Mutations in a nanobody against a STAS/SEC14 domain protein

The nanobody covered a mostly helical surface of a STAS/SEC14 domain-containing protein from Aliiglaciecola, where nonpolar side chains lay among polar and charged ones. All structures were computed, and each effect was judged from a prediction of the interface, with nothing measured in a lab.

Target sequence: MSYRITVKDNLLHLQYIGYVNGLQVMQVINDPGFLPNLKKVDRAIFDFSNTDEVDLSFEEVKSFGTLGMVESNFIDSLHIIIILSSEAGRARAQHYVDATGTGKWKFDLVLTMQEAMQCFEK

Starting nanobody: EVQLVESGGGLVQAGGSLRLSCAASGSILNALIVGWYRQAPGKQRVVVASILLGTLTLYSNSVKGRFTISRDNAKNTVYLQMNSLKPEDTAVYYCWLLMDDLPQYWGQGTQVTVSS

Predicted starting complex, target first:
């Protein structure tokens, strides 16, 4: 299993594990624990800290960001923290944020869970 | 509410071809994602192929180069062309849609059996 979704205290934690490509992202989108719960929480963590490789092209990332733009018309006010697998992934994660483009969701890019939790304390 | 009906499954020899169809009861113009999933006995249902936002196609590595997903919006139908079939492609195949207001719809599934 290449991901885990947990929901607690109005926070959805999506953890990718091992190798990640566009199909694993599609599997997440299809998972009944993802979109219905994302509608109910005010915070989410997209966690890549336990991945060995993230094989997502910039075109794939743009498409997933555009999907996020559409989702934001139906999922009000989210604070989404992306935990990078490494600093090298920052440009790709920023491309996703840019393609979402709505201003309705707040994003932070961090390297650790500790940093992620600090973002929510503000 | 959209209803999906798959067809085109059956028994085929290894190396053969099948074309699956997924007929929707309403318009699919507003589908953000159309996809085909499959479930082998005792395994979880997994994505085989999808079209995201009408432009990006994704295929699992096990089918890439052999399977082609397509959609015909005028007929409200999604297709999966399956070539060079292998015994490991034996599964129930499901059509799936995510609409632009986020409801999801599944078909009932069609059995594909590939004999060696």
């Amino acid at each position: 299993m290449s991901y885990r979704i947990t929901v607690k205290d109005n926070l959805l934690h999506l953890q990718y594990i091992g190798y990640v490509n566009g199909l694993q992202v599609m599997q997440v989108i299809n998972d009944p624990g993802f979109l219905p719960n994302l509608k109910k929480v005010d915070r989410a963590i997209f966690d890549f800290s336990n991945t060995d490789e993230v094989d997502l092209s910039f075109e794939e990332v743009k498409s997933f960001g555009t999907l996020g733009m559409v989702e934001s018309n139906f999922i009000d006010s989210l604070h989404i923290i992306i935990i990078l697998s490494s600093e090298a992934g920052r440009a790709r994660a920023q491309h996703y944020v840019d393609a979402t483009g709505t201003g309705k969701w707040k994003f932070d890019l961090v390297l650790t869970m500790q940093e992620a939790m600090q973002c929510f304390e503000k | 509410e959209v209803q999906l009906v798959e067809s085109g499954g059956g028994l085929v020899q290894a190396g053969g071809s099948l074309r699956l169809s997924c007929a929707a009861s309403g318009s699919i113009l507003n589908a953000l994602i159309v996809g085909w999933y499959r479930q082998a006995p005792g395994k979880q249902r997994v994505v085989v192929a999808s079209i995201l936002l009408g432009t990006l196609t994704l295929y699992s590595n096990s089918v890439k180069g052999r399977f082609t997903i397509s959609r015909d919006n005028a007929k409200n139908t999604v297709y999966l062309q399956m070539n060079s079939l292998k015994p490991e492609d034996t599964a129930v195949y499901y059509c799936w849609l995510l609409m632009d207001d986020l409801p999801q719809y599944w078909g009932q599934g069609t059995q594909v059996t590939v004999s060696s």

Residues are numbered sequentially along each chain, not by an antibody scheme. The nanobody's CDR loops mainly met the target stretch from Glu60 to Ile75 and the nearby Met26, Ile29 and Leu35, while its framework lay against target Leu23, Gln27 and Asn30. Each round mutated the incumbent, the best design up to that point, and was compared with it.

Round 1. Leucine 102 in CDR3, which touched target Lys39, Glu71, Phe74 and Ile75, was changed to tyrosine. The variant ranked worse and was dropped. Tyr102 reached target Leu35 but lost Ile75, so the long, flat ring may have fitted this patch less well than a branched aliphatic side chain.

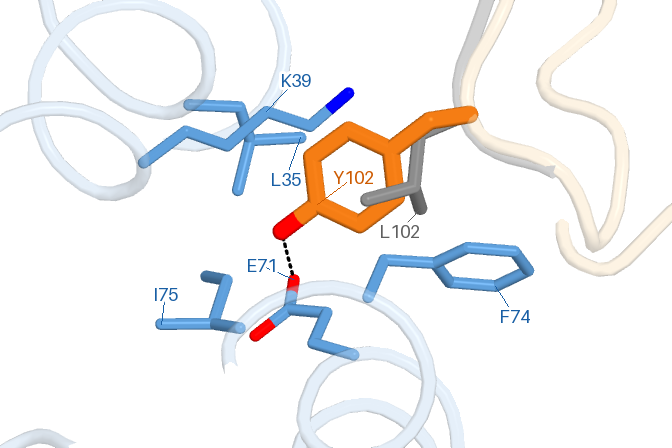
Leucine 102 to tyrosine near target Leu35, Lys39, Glu71, Phe74 and Ile75, with the old side chain gray, the new one orange and target residues blue, as in all close-ups. Throughout, dashed lines are the polar contacts of just the one model drawn; the description keeps to bonds found in a majority of the models.

Round 2. Leucine 53 in CDR2 went to glutamine, and leucine 98 in CDR3 to tyrosine. Leu53 had rested against target Ser63 and Thr66, and Leu98 against target Leu35. Predicted binding was improved, and the double mutant became the incumbent. Gln53 kept both neighbours and added a hydrogen bond to the Ser63 backbone. Tyr98 spanned target Ile29, Leu35 and Leu67 and hydrogen-bonded to Glu71, as suits a nonpolar ring with a polar tip. Either mutation, or both, could have produced the gain.

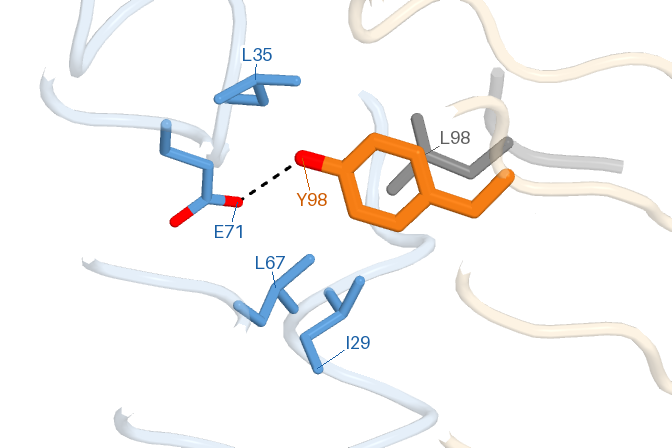
Leucine 98 to tyrosine, with target Ile29, Leu35, Leu67 and Glu71.

Round 3. Proline 103 in CDR3, which had no consistent contact with the target, was mutated to alanine. The result was a better predicted binder and took over as incumbent. Ala103 made no consistent contact either, so the contacts did not explain the gain. Removing proline's backbone constraint may have let the loop settle more comfortably.

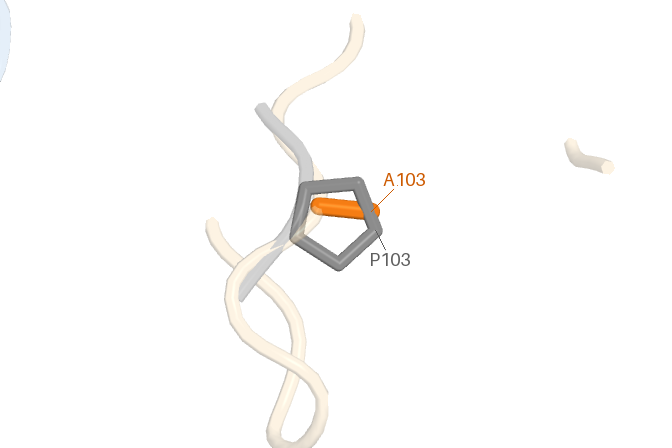
Proline 103 to alanine, with no target residue close enough to be drawn.

Round 4. Tyrosine 59 in CDR2 was changed to leucine, and tyrosine 98 to valine. Tyr59 had only grazed target Leu23, whereas Tyr98 had engaged target Ile29, Leu35, Leu67 and Glu71. Predicted affinity fell sharply, and the pair was discarded. Leu59 still grazed Leu23, but Val98 made no lasting contact, and nanobody residues 33, 53 and 102 also lost contacts. Valine was probably too short for the site, although the mutations were not separated.

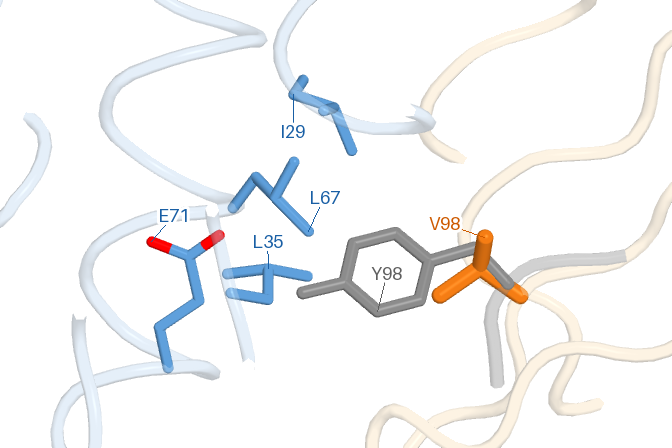
Tyrosine 98 to valine, with target Ile29, Leu35, Leu67 and Glu71.

Round 5. Leucine 32 in CDR1, lying against target Leu67 and Val70, was replaced by phenylalanine. Predicted binding was essentially unchanged, so leucine stayed. Phe32 kept those contacts and added target Thr66, which suggested room for a larger nonpolar group but little reward for it.

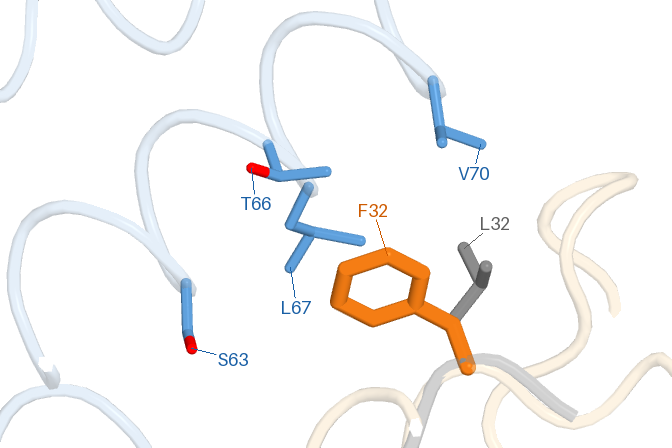
Leucine 32 to phenylalanine, with target Ser63, Thr66, Leu67 and Val70.

Round 6. The mutations were leucine 56 to lysine in CDR2 and aspartate 101 to tryptophan in CDR3. Leu56 had touched target Glu59 and Glu60, and Asp101 had brushed target Phe74. The modelled interaction got weaker, and neither was kept. Lys56 lay against both glutamates without forming a salt bridge, and Trp101 only brushed Phe74. Neither the opposite charge nor the large ring appeared to find a useful partner, and the contacts did not show which caused the decline.

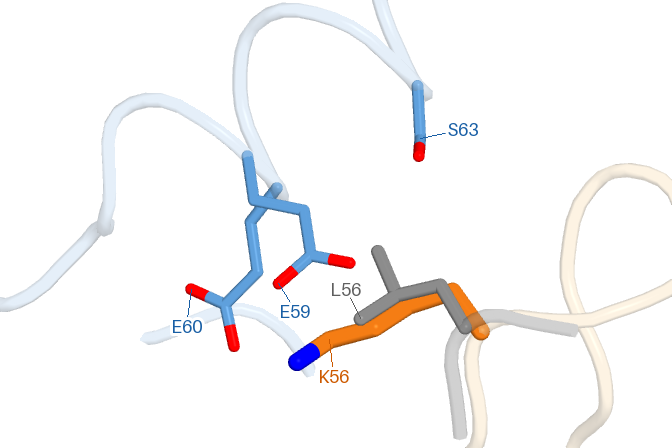
Leucine 56 to lysine, with target Glu59, Glu60 and Ser63.

Round 7. Tyrosine 98, which bridged target Ile29, Leu35, Leu67 and Glu71, was changed to asparagine. This design ranked far worse and was set aside. Asn98 made only a marginal contact with Ile29, and nanobody Leu32 lost target Leu67. A small amide apparently could neither cover the nonpolar patch nor reach the glutamate. As a lone mutation, this showed how much the prediction depended on position 98.

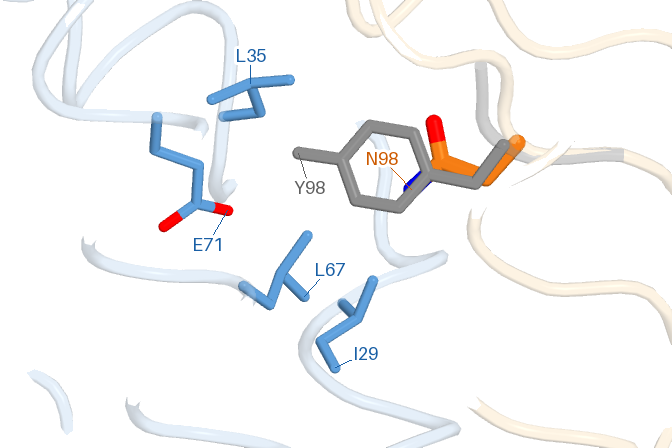
Tyrosine 98 to asparagine, with target Ile29, Leu35, Leu67 and Glu71.

Round 8. Tyrosine 98, with its ring on the target's nonpolar patch and its hydroxyl at target Glu71, was mutated to lysine. The mutant was a much poorer predicted binder, and tyrosine remained. Lys98 formed a salt bridge with Glu71 but gave up Ile29, Leu35 and Leu67, and nanobody Ile33 and Trp96 also lost Ile29. Pairing the charges seemed a poor exchange for the lost nonpolar contact.

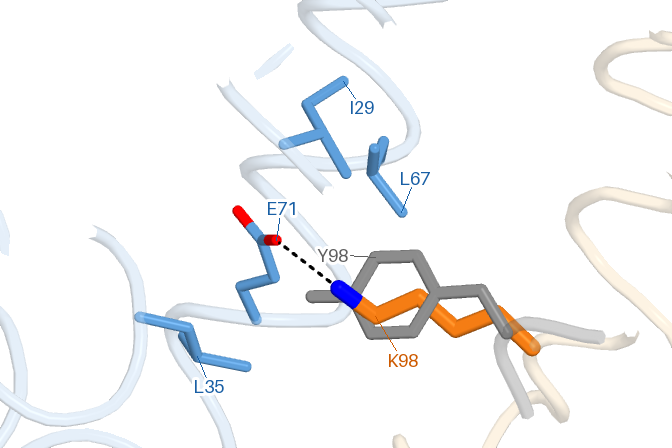
Tyrosine 98 to lysine, with target Ile29, Leu35, Leu67 and Glu71.

Round 9. Glutamine 53, then in contact with target Ser63 and Thr66, was changed to proline. Predicted affinity rose, making this the new incumbent. Pro53 touched Thr66, and its backbone hydrogen-bonded to Ser63, although nanobody Leu32 lost target Leu67. The proline ring may have held CDR2 in a shape that favoured this bond.

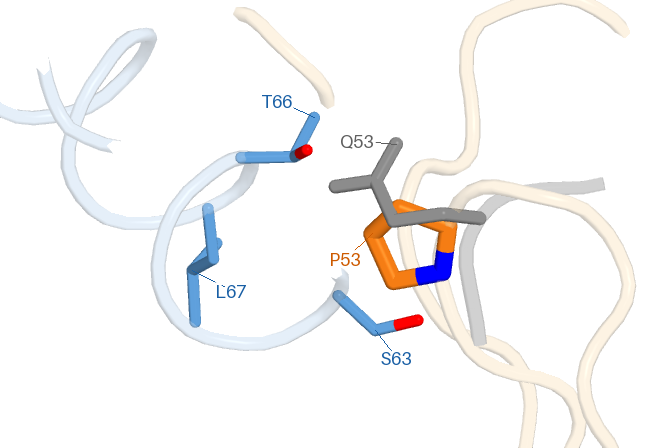
Glutamine 53 to proline, with target Ser63, Thr66 and Leu67.

Round 10. Leucine 52 in CDR2, seated against target Met26, Ser63 and Phe64, went to phenylalanine. Predicted binding was reduced, and the incumbent stood. Phe52 kept these neighbours and added target Ile29, so the contacts offered no clear explanation. The ring may have crowded a site that leucine already filled.

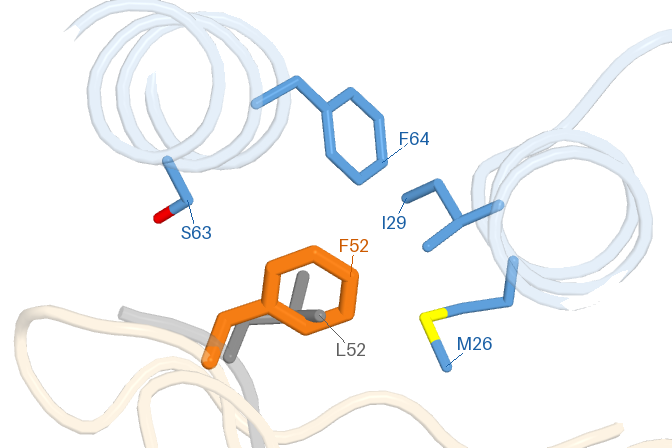
Leucine 52 to phenylalanine, with target Met26, Ile29, Ser63 and Phe64.

Round 11. Leucine 56, beside target Glu59 and Glu60, was changed to tyrosine. The design ranked about the same and was not adopted. Tyr56 touched the same glutamates with no new hydrogen bond, while nanobody Ile33 lost target Met26. This acidic edge seemed to accommodate a ring without benefiting from it.

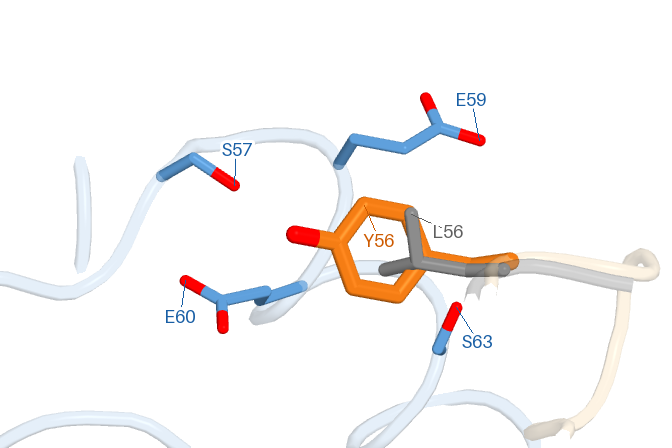
Leucine 56 to tyrosine, with target Ser57, Glu59, Glu60 and Ser63.

Round 12. Tyrosine 59 to lysine was combined with leucine 102 to methionine. Tyr59 had skimmed target Leu23, and Leu102 had touched target Leu35, Glu71 and Phe74. The combination was a poorer predicted binder and was dropped. Lys59 remained marginal, Met102 added target Ile75, and nanobody Gln104 gained a hydrogen bond to target Asn30. These extra contacts did not account for the decline, which could have come from either mutation.

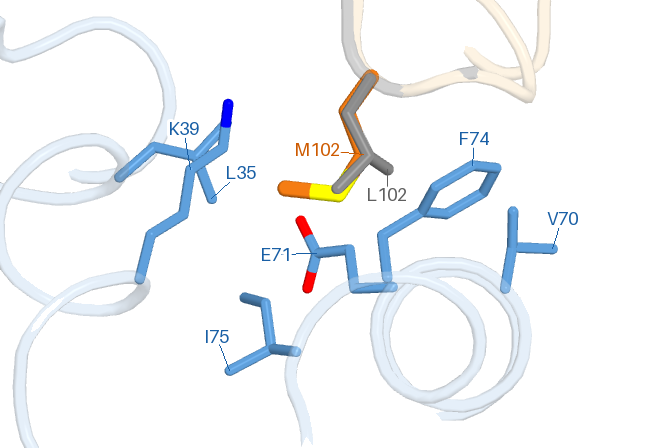
Leucine 102 to methionine, with target Leu35, Lys39, Val70, Glu71, Phe74 and Ile75.

Round 13. Tyrosine 59, at the fringe near target Leu23, was changed to phenylalanine, and tyrosine 98, against target Ile29, Leu35, Leu67 and Glu71, to arginine. Predicted affinity fell, so both tyrosines stayed. Phe59 was still peripheral. Arg98 hydrogen-bonded to the Ile29 backbone but reproduced neither the nonpolar contacts nor the bond to Glu71. That loss was the likelier cause, though it was not isolated.

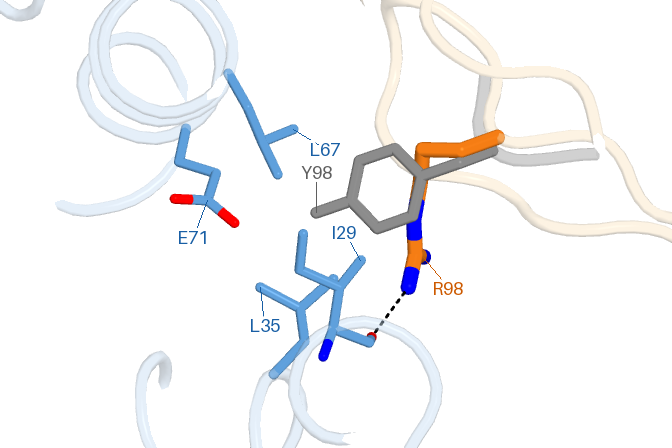
Tyrosine 98 to arginine, with target Ile29, Leu35, Leu67 and Glu71.

Round 14. Proline 53 was mutated to arginine, and leucine 102 to aspartate. Pro53 had met target Ser63 and Thr66, and Leu102 target Leu35, Glu71 and Phe74. The modelled interaction got much weaker, and the variant was rejected. Arg53 kept Thr66 but lost the hydrogen bond to Ser63. Asp102 formed a salt bridge with target Lys39, but it lost Leu35 and sat close to the like-charged Glu71. Repulsion and lost contacts at both sites may have outweighed the salt bridge.

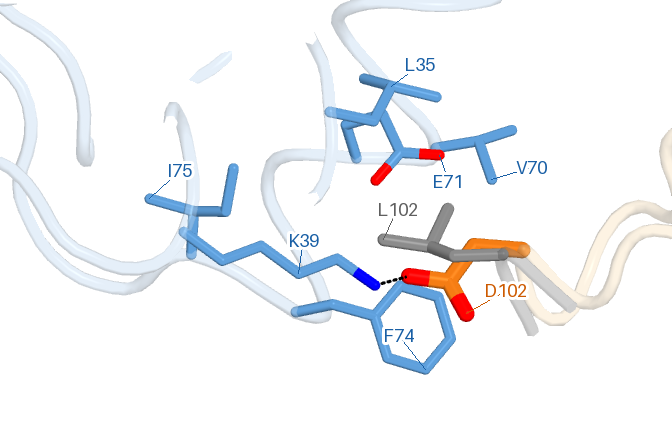
Leucine 102 to aspartate, with target Leu35, Lys39, Val70, Glu71, Phe74 and Ile75.

Round 15. Isoleucine 33 in CDR1 went to phenylalanine, and tryptophan 96 in CDR3 to leucine. Both had touched target Met26 and Ile29, with Ile33 also reaching Leu67 and Trp96 reaching Asn30. The pair ranked worse and was not carried forward. Phe33 traded Leu67 for Asn30, and Leu96 retained only Asn30. Nanobody Tyr98 lost target Leu35 and its bond to Glu71, and nanobody Trp106 lost Asn30. Shifting bulk between these positions probably disturbed the surrounding fit.

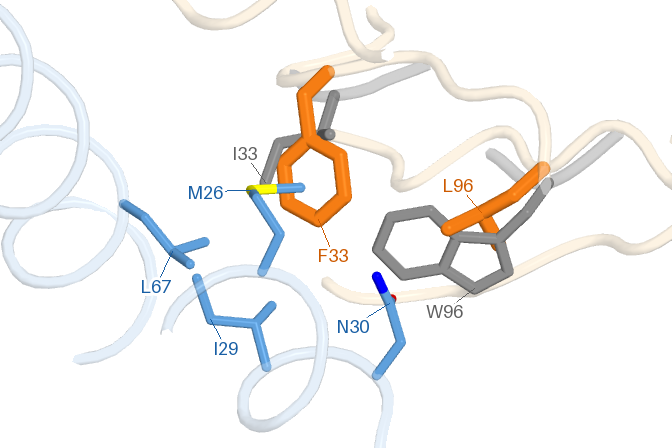
Isoleucine 33 to phenylalanine and tryptophan 96 to leucine, with target Met26, Ile29, Asn30 and Leu67.

Round 16. Tyrosine 59, in slight contact with target Leu23, was changed to leucine, and leucine 102, against target Leu35, Glu71 and Phe74, to alanine. Predicted binding was reduced, leaving the incumbent in place. Leu59 stayed marginal, Ala102 kept only Phe74, and nanobody Tyr98 lost Leu35. Alanine was plausibly too small to cover the patch, although position 59 may have contributed.

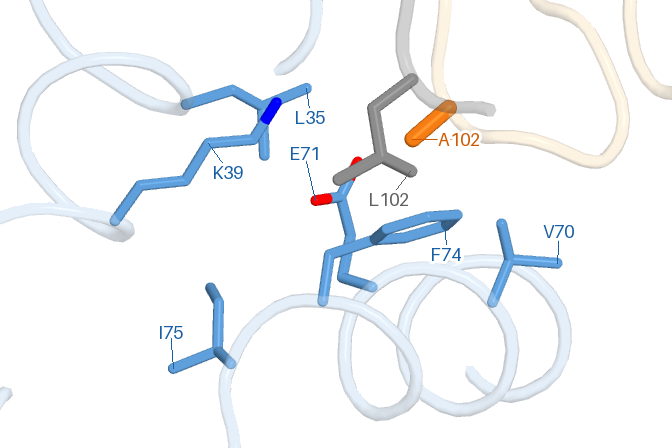
Leucine 102 to alanine, with target Leu35, Lys39, Val70, Glu71, Phe74 and Ile75.

Round 17. Isoleucine 33, in contact with target Met26, Ile29 and Leu67, was replaced by leucine. Predicted affinity held roughly level, and isoleucine was retained. Leu33 lost Leu67, but nanobody Leu32 picked it up and nanobody Ser50 gained Met26. Neighbours seemed to compensate for the small change in shape.

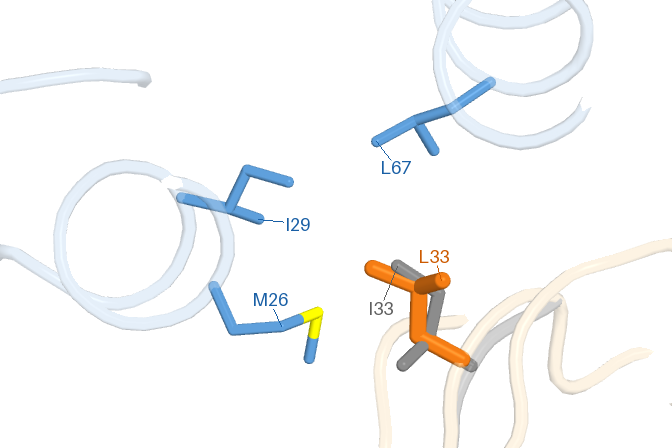
Isoleucine 33 to leucine, with target Met26, Ile29 and Leu67.

Round 18. Aspartate 101, which only grazed target Phe74, was changed to asparagine. The modelled interaction was about as strong as before, and the incumbent remained. Asn101 was equally peripheral, suggesting that the negative charge mattered little there.

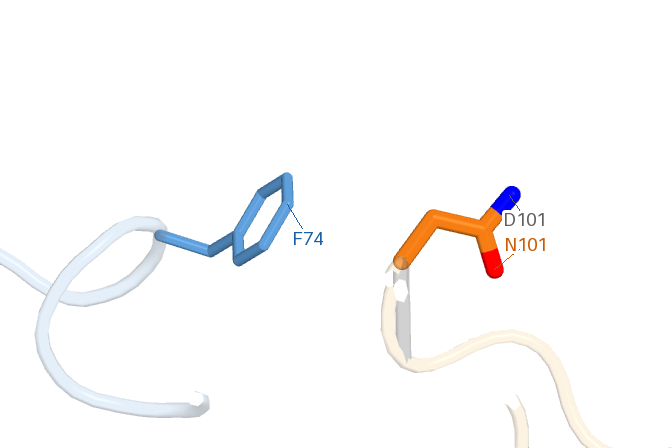
Aspartate 101 to asparagine, with target Phe74.

Round 19. Aspartate 101, on the rim by target Phe74, was mutated to tyrosine. Predicted binding was essentially unchanged, and aspartate stayed. Tyr101 hardly met Phe74, so its ring probably lay mostly outside the interface. Nanobody Leu102 gained target Lys39 and nanobody Gln104 hydrogen-bonded to the target Ile29 backbone, without evident benefit.

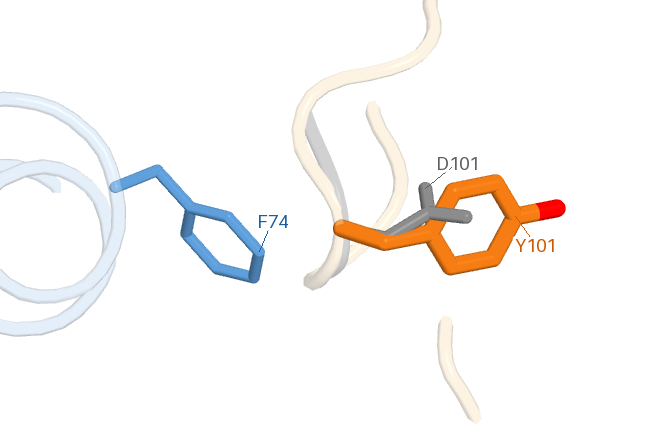
Aspartate 101 to tyrosine, with target Phe74.

The best design overall came from round 9 and carried leucine 53 to proline, leucine 98 to tyrosine and proline 103 to alanine. It ranked far better than the starting nanobody, and its interface was predicted with confidence.

Final nanobody: EVQLVESGGGLVQAGGSLRLSCAASGSILNALIVGWYRQAPGKQRVVVASILPGTLTLYSNSVKGRFTISRDNAKNTVYLQMNSLKPEDTAVYYCWLYMDDLAQYWGQGTQVTVSS

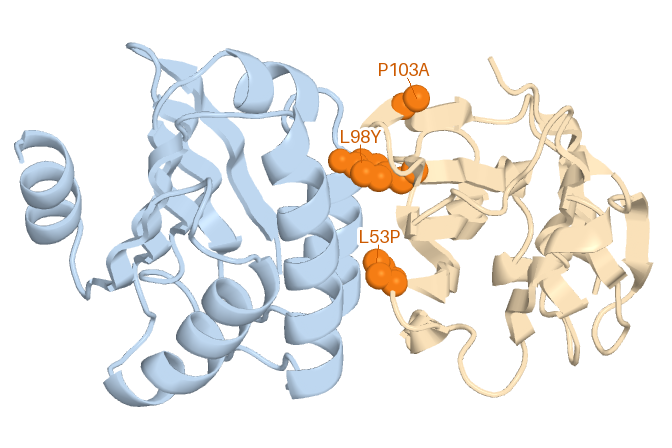
The final complex, with the target pale blue, the nanobody pale orange and the side chains that differ from the start as orange spheres.

On this target, the predictions favoured close nonpolar coverage with well-placed hydrogen bonds. The clearest preference was for tyrosine at nanobody position 98, covering target Ile29, Leu35 and Leu67 while bonding to Glu71. Leucine was preferred at 102, against target Leu35, Glu71 and Phe74, and at 52, against target Met26, Ser63 and Phe64. Isoleucine or leucine at 33, together with Trp96, suited target Met26 and Ile29. Proline was favoured at 53 by target Ser63 and Thr66, but alanine did better than proline at 103. Nanobody Tyr37, Arg45, Val47, Leu58 and Trp106 also contacted the target but were never varied, while positions 32, 56 and 101 each tolerated an aromatic residue without gain.

The predictions argued against small or charged side chains at 98, phenylalanine at 52, tyrosine at 102 and, less certainly, an acid near target Glu71. Every design that replaced Tyr59 ranked worse, but always with a second mutation, so its role stayed open. Salt bridges gained at the cost of nonpolar contact were not favoured, and extra contacts alone did not ensure a better predicted binder.